# Mutating a nanobody against a blue copper domain protein

The target is a blue (type 1) copper domain-containing protein from unclassified Gemmatimonadota, possibly just one domain of it: MPLHLKRFAPWFHGAGRTSVPPAAVAGVAADVRMAIYKFGTDSVTIAAGQAVRWINDDPVEHTVTFDGTEGGSPVLPHNGTFIHRFDKPGRYTYHCTPHPFMKGVVIVK

The starting binder is a 115-residue nanobody: QVQLQESGGGLVQAGGSLRLSCAASGSVSKDTLVTWYRQAPGKQREWVATMLSSGRTYYASSVEGRFTLSRDNAKNTVYLQMNSLKPEDTAVYYCNLAQDKEFYWGQGTQVTVSS

Co-folded model of the target and the binder:
């Protein structure tokens, strides 16, 4: 997916059929796909020291924006990814900034 | 295949109202999300509002309380009622329909709010 190009460009409708699985990344314990304006697994549980990978399958831009002080991803274009490691146990809620109705949680044990 | 037709844009004085329509035709599913975006010249596209298939609605903070989504399922049409319009609401408004992992777009309708 191109990054968001502008003028009046109308967005094209959905790209290819099913996504190709991303390559395995060491230390990533869960993949969360952003598709159809949803975090596909909106609650994931991992162990402290592990990471989550988010993948944007939508042709529109999304973010992973933590509700606490953890920060978040940059703007993720189609096929953009974001990896975040969680070192402390806790409940980490997040949302998409451009689409704040998209919400998720990472539970770290 | 889905086709979208937006309508209802135009020129209006500040404080006025417009109702935008997003009419869908073709193979429209019952599990459909409809989202309005807007884009002013020289600015990034901005999310405005979303209606989920359940009918639940969400609004950007800049429009909440002024804009209201509704739908007519018999006509496969979602409406965006825009009240208390401000010059900063001036933009091309785009309807986006998402179903079955496909995104469909209309061509946009211009809304111009004069001060």

The site is made of target loops: A35 to K38, D57 to V60, and P98 to F101. Numbering is sequential along each chain, with no antibody scheme applied. All structures and changes in binding here are computed, and none is measured. Each step mutates the baseline, the best design so far.

## Step 1: E102K+F103W

Q: What does E102K+F103W do in CDR3?

A: Predicted binding is greatly reduced, with no reliable pose. Binder E102 only grazed target A15 and I36, while F103 rested against target I36, Y37, D58, P59 and V60. The charge reversal and the larger ring cannot be separated here.

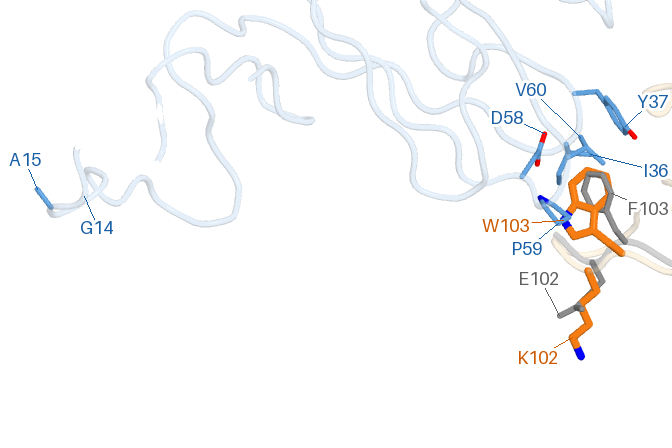
E102K+F103W near target I36, Y37 and D58 to V60, with old side chains gray, new ones orange and target residues blue. The close-ups each come from a single predicted structure, whose polar contacts are dashed; the discussion ignores those that don't recur across predictions.

## Step 2: T50L+F103V

Q: How does T50L+F103V, spanning CDR2 and CDR3, fare?

A: Predicted binding falls sharply, and the binder's placement becomes uncertain. Leucine adds bulk where T50 met target F101, and valine removes F103's broad ring. Either could be responsible.

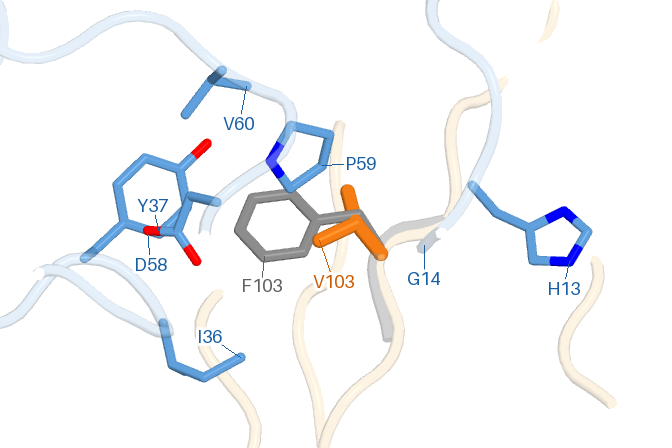
F103V laid onto the baseline pose, near target I36, Y37 and D58 to V60.

## Step 3: N96Y

Q: What follows from N96Y in CDR3?

A: Predicted binding is much reduced, and no convincing pose emerges. Binder N96 hydrogen-bonded to target Y37, and tyrosine is probably too large to take its place.

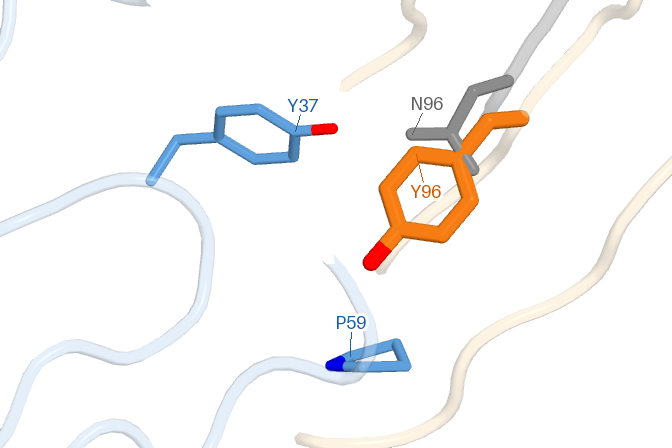
N96Y beside target Y37 and P59.

## Step 4: T35Y+Y104S

Q: What about T35Y in CDR1 with Y104S in CDR3?

A: The pair greatly reduces predicted binding and leaves the pose unresolved. Binder T35 brushed target Y37, and Y104 had no consistent contact. Crowding at 35 or lost support for CDR3 could explain it.

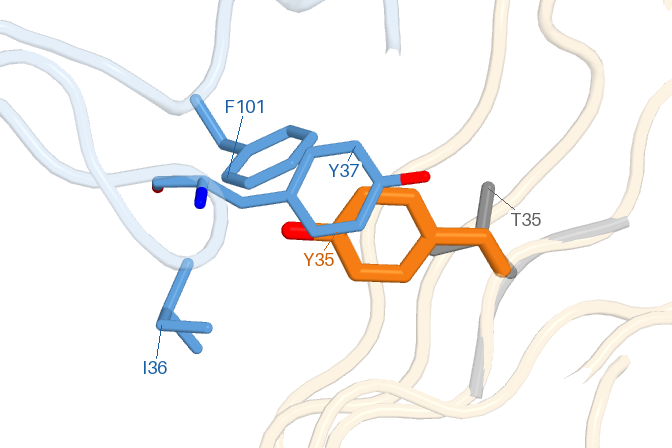
T35Y laid onto the baseline pose, near target I36, Y37 and F101.

## Step 5: Y58W

Q: How does Y58W in CDR2 compare?

A: Predicted binding is essentially unchanged, so the baseline stays. Either ring lies against target F101. The pose shifts, and binder W105 stops packing against target W11.

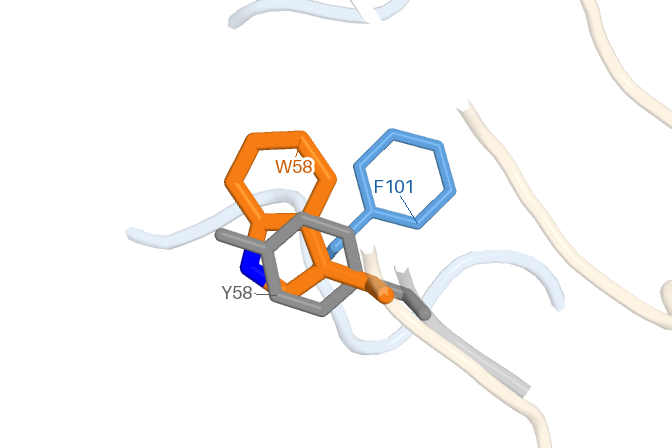
Y58W beside target F101.

## Step 6: A98V

Q: What does A98V do in CDR3?

A: Predicted binding is improved, and V98 joins the baseline. Like alanine, valine contacts target Y37, and its extra methyl groups may fill the space better. As the pose adjusts, binder F103 leaves target I36 and W105 no longer packs against target W11.

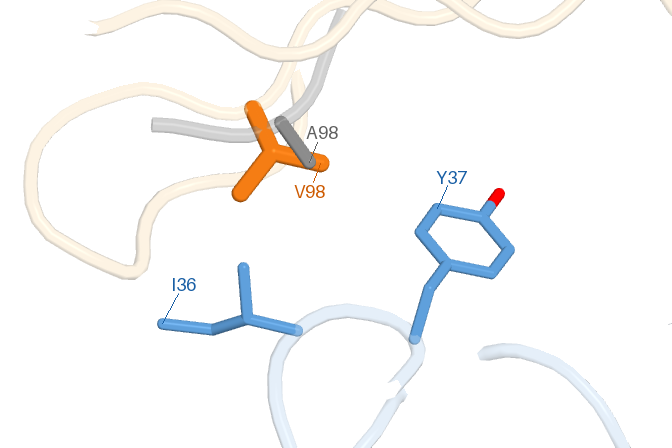
A98V beside target I36 and Y37.

## Step 7: K101R

Q: What comes of K101R, also in CDR3?

A: It improves predicted binding and is carried forward. Both side chains are positive and lie against target I36. The pose moves, but the contacts offer no clear reason for the gain.

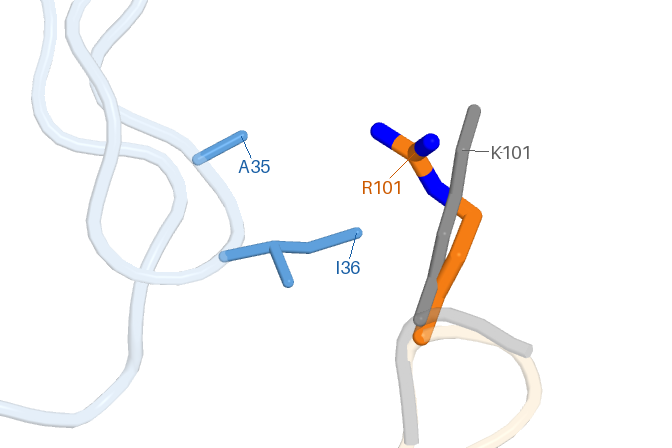
K101R beside target A35 and I36.

## Step 8: V98R

Q: How does V98R in CDR3 fare?

A: Predicted binding drops steeply, with no dependable pose. A long, charged side chain probably fits poorly where alanine and valine sat against target Y37.

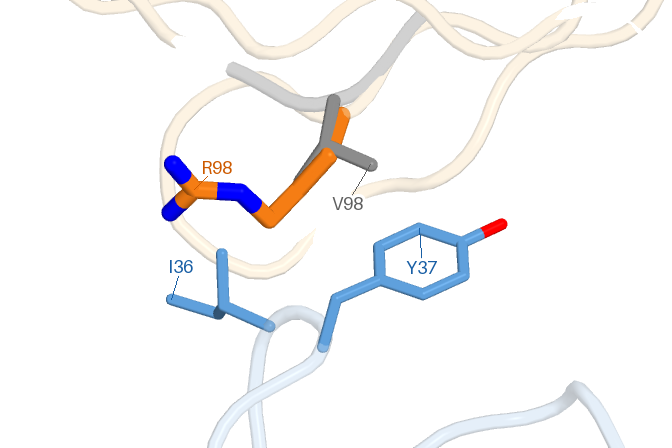
V98R laid onto the baseline pose, near target I36 and Y37.

## Step 9: F103W

Q: What does F103W do by itself?

A: Predicted binding holds about level, and F103 stays. Tryptophan covers the same target Y37 and D58 to V60, although binder V98 loses its packing against target Y37. This casts suspicion on E102K or the combination in step 1, but the baseline has since changed.

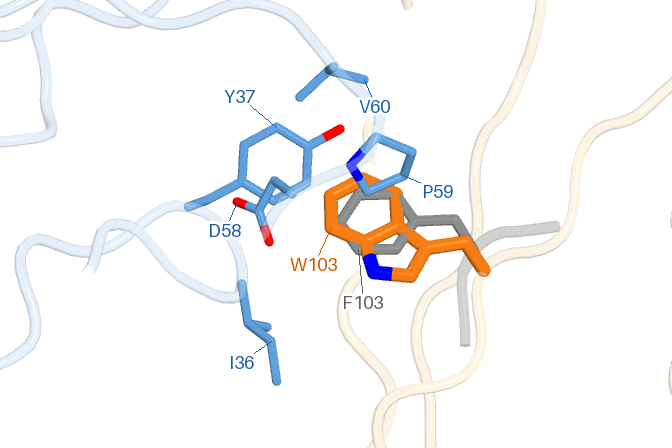
F103W near target I36, Y37 and D58 to V60.

## Step 10: L33D

Q: What follows from L33D in CDR1?

A: There is a large reduction in predicted binding, and the pose is unreliable. Binder L33 leaned on target Y37, and a charged carboxylate is likely costly beside that ring.

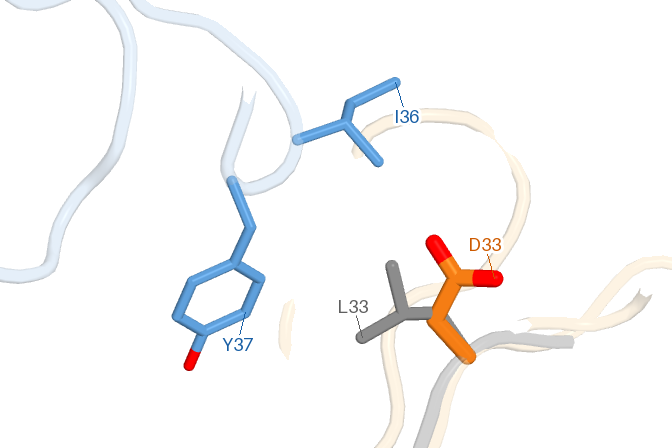
L33D laid onto the baseline pose, near target I36 and Y37.

## Step 11: Y58Q

Q: How does Y58Q in CDR2 compare?

A: Predicted binding is strongly reduced, with no settled placement. Tyrosine and tryptophan both offer target F101 an aromatic face, which flexible, polar glutamine apparently cannot replace.

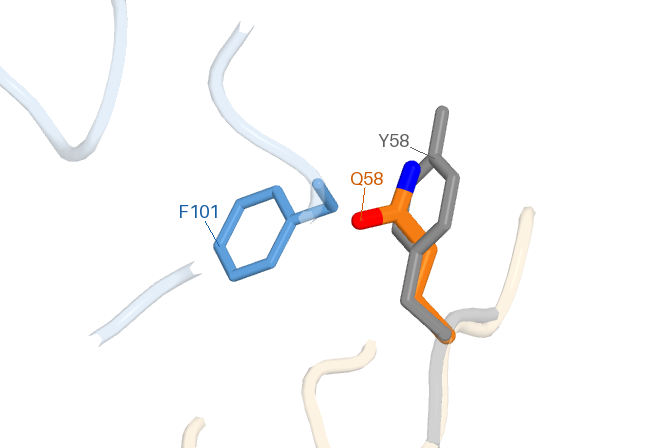
Y58Q laid onto the baseline pose, near target F101.

## Step 12: L33V+L52F

Q: What happens with L33V in CDR1 and L52F in CDR2?

A: Together they improve predicted binding, and both enter the baseline. Binder L52 had no stable contact, whereas F52 reaches target K38 and F101. V33 only skims target I36 and Y37. In the shifted pose, binder R101 forms a salt bridge with target D57, while binder Y37 stops packing against target H99. The new ring is a plausible contributor, but neither mutation is tested alone.

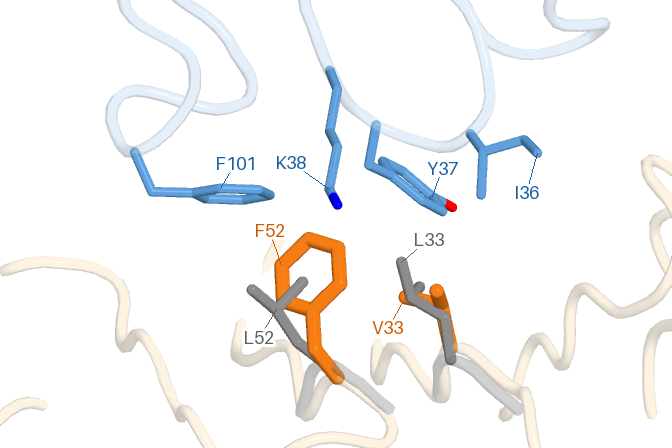
L33V+L52F near target I36, Y37, K38 and F101, with the old binder laid onto the new pose.

## Step 13: F52Y+N96Y

Q: What about F52Y in CDR2 with N96Y in CDR3?

A: Predicted binding is greatly reduced, and no trustworthy pose remains. Binder F52 lay against target K38 and F101, and N96 hydrogen-bonded to target Y37. N96Y alone had this effect in step 3, so little can be concluded about F52Y.

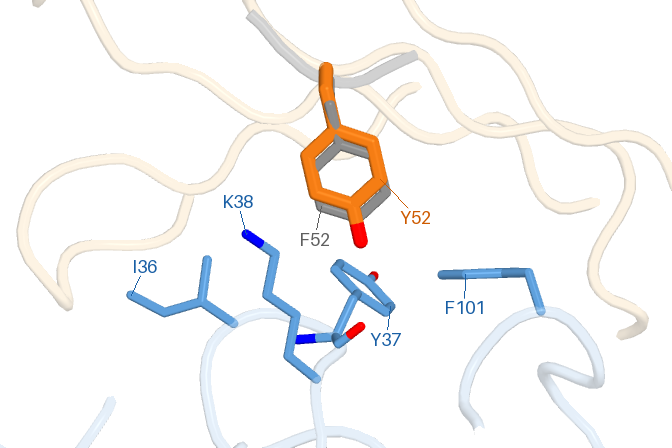
F52Y laid onto the baseline pose, near target I36, Y37, K38 and F101.

## Step 14: N96D

Q: What does N96D do in CDR3?

A: Predicted binding is reduced, although aspartate keeps the hydrogen bond to target Y37 and also packs against it. The pose shifts: binder R45 and Y94 meet target W11, binder Y37 packs against target H99, and binder W105 leaves target V60. The cost of burying a charge may outweigh the added contacts.

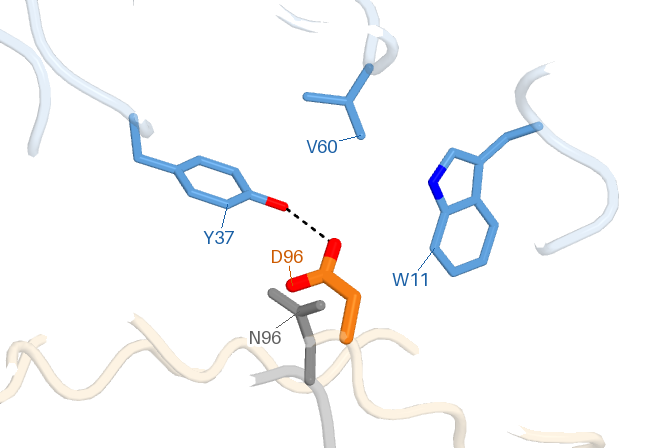
N96D near target W11, Y37 and V60.

## Step 15: T50I

Q: How does T50I in CDR2 fare?

A: It sharply reduces predicted binding. Isoleucine keeps threonine's contact with target F101 and adds target Y37, while binder R101 loses target I36. The extra bulk or the missing hydroxyl may matter, but the contacts do not explain so large a drop.

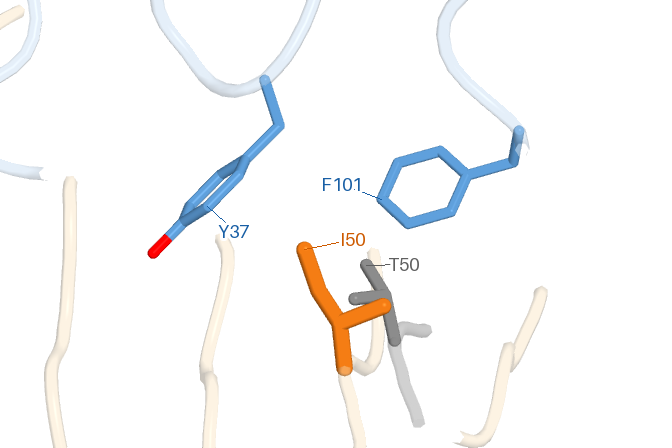
T50I beside target Y37 and F101.

## Step 16: F103G

Q: What comes of F103G in CDR3?

A: Predicted binding falls a long way. The ring covered target Y37 and D58 to V60, whereas glycine hardly reaches P59, probably leaving a gap. As the pose shifts, binder Y37, R101 and W105 lose packing against target Y37, I36 and V60, respectively, and R101 nears the like-charged target R33. New contacts from binder F52 to target Y37 and binder V98 to target P59 do not compensate.

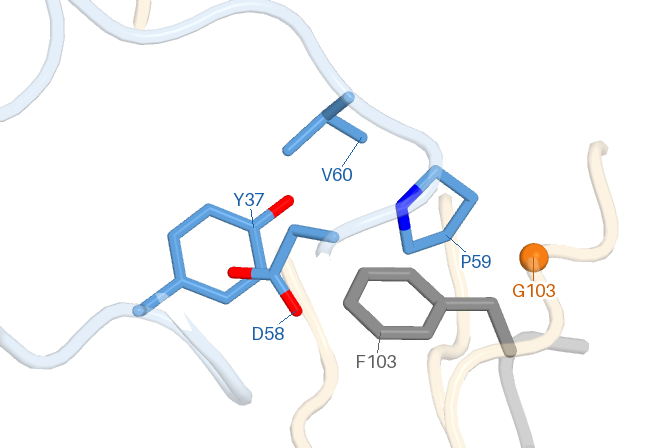
F103G near target Y37 and D58 to V60.

## Step 17: R56E

Q: What follows from R56E in CDR2?

A: Predicted binding is improved, and E56 is kept. Neither side chain touches the target consistently, though binder Y37 regains its packing against target H99. The effect may be indirect or electrostatic, and the contacts leave it open.

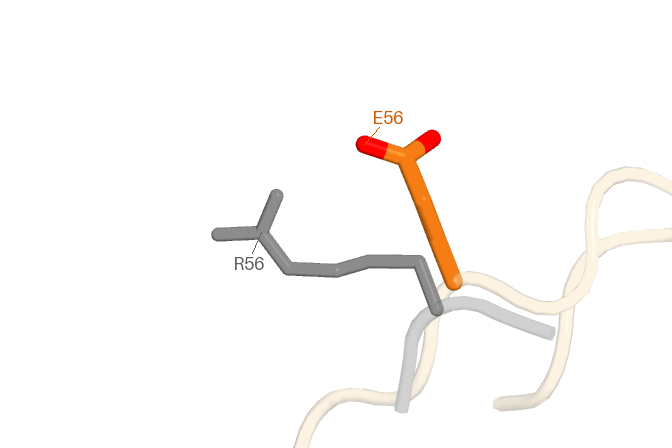
R56E, with no target residue close enough to be drawn.

## The resulting design

The best design carries L33V+L52F+R56E+A98V+K101R: QVQLQESGGGLVQAGGSLRLSCAASGSVSKDTVVTWYRQAPGKQREWVATMFSSGETYYASSVEGRFTLSRDNAKNTVYLQMNSLKPEDTAVYYCNLVQDREFYWGQGTQVTVSS

Its predicted binding is greatly improved over the start, and its interface is modelled with confidence.

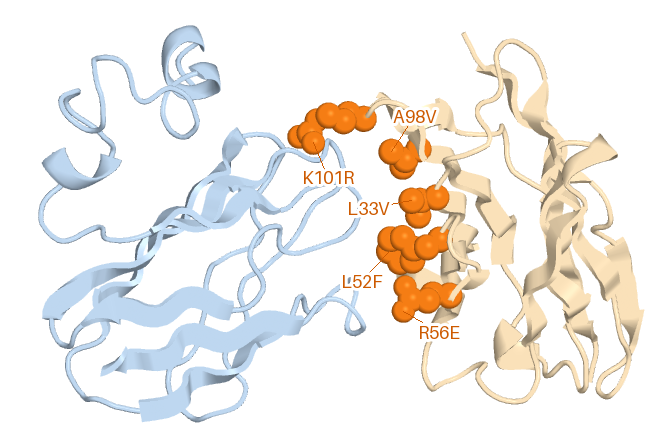
The whole final complex, with the target pale blue, the binder pale orange and side chains that differ from the start as orange spheres.

## What the predictions favor

Target Y37 is the hub. The predictions favor a small nonpolar residue against it at binder 98, such as valine, and neutral asparagine at 96 to hydrogen-bond with it. Binder T35 also touches it, and framework Y37 hydrogen-bonds to both target Y37 and H99.

Around target F101, they favor aromatic rings at binder 58 and probably 52, with threonine at 50. Framework W47, never mutated, covers target H99 to F101.

Over target D58 to V60, binder 103 needs a large ring, either phenylalanine or tryptophan, with W105 alongside. Arginine is preferred at binder 101, where it ends up reaching target I36 and D57. Glutamate is favored at 56 for unclear reasons.

The changes to avoid are charge near target Y37 (L33D, N96D, V98R), extra bulk at binder 50 or 96, and loss of the ring at 58 or 103. Added contacts alone do not ensure better predicted binding.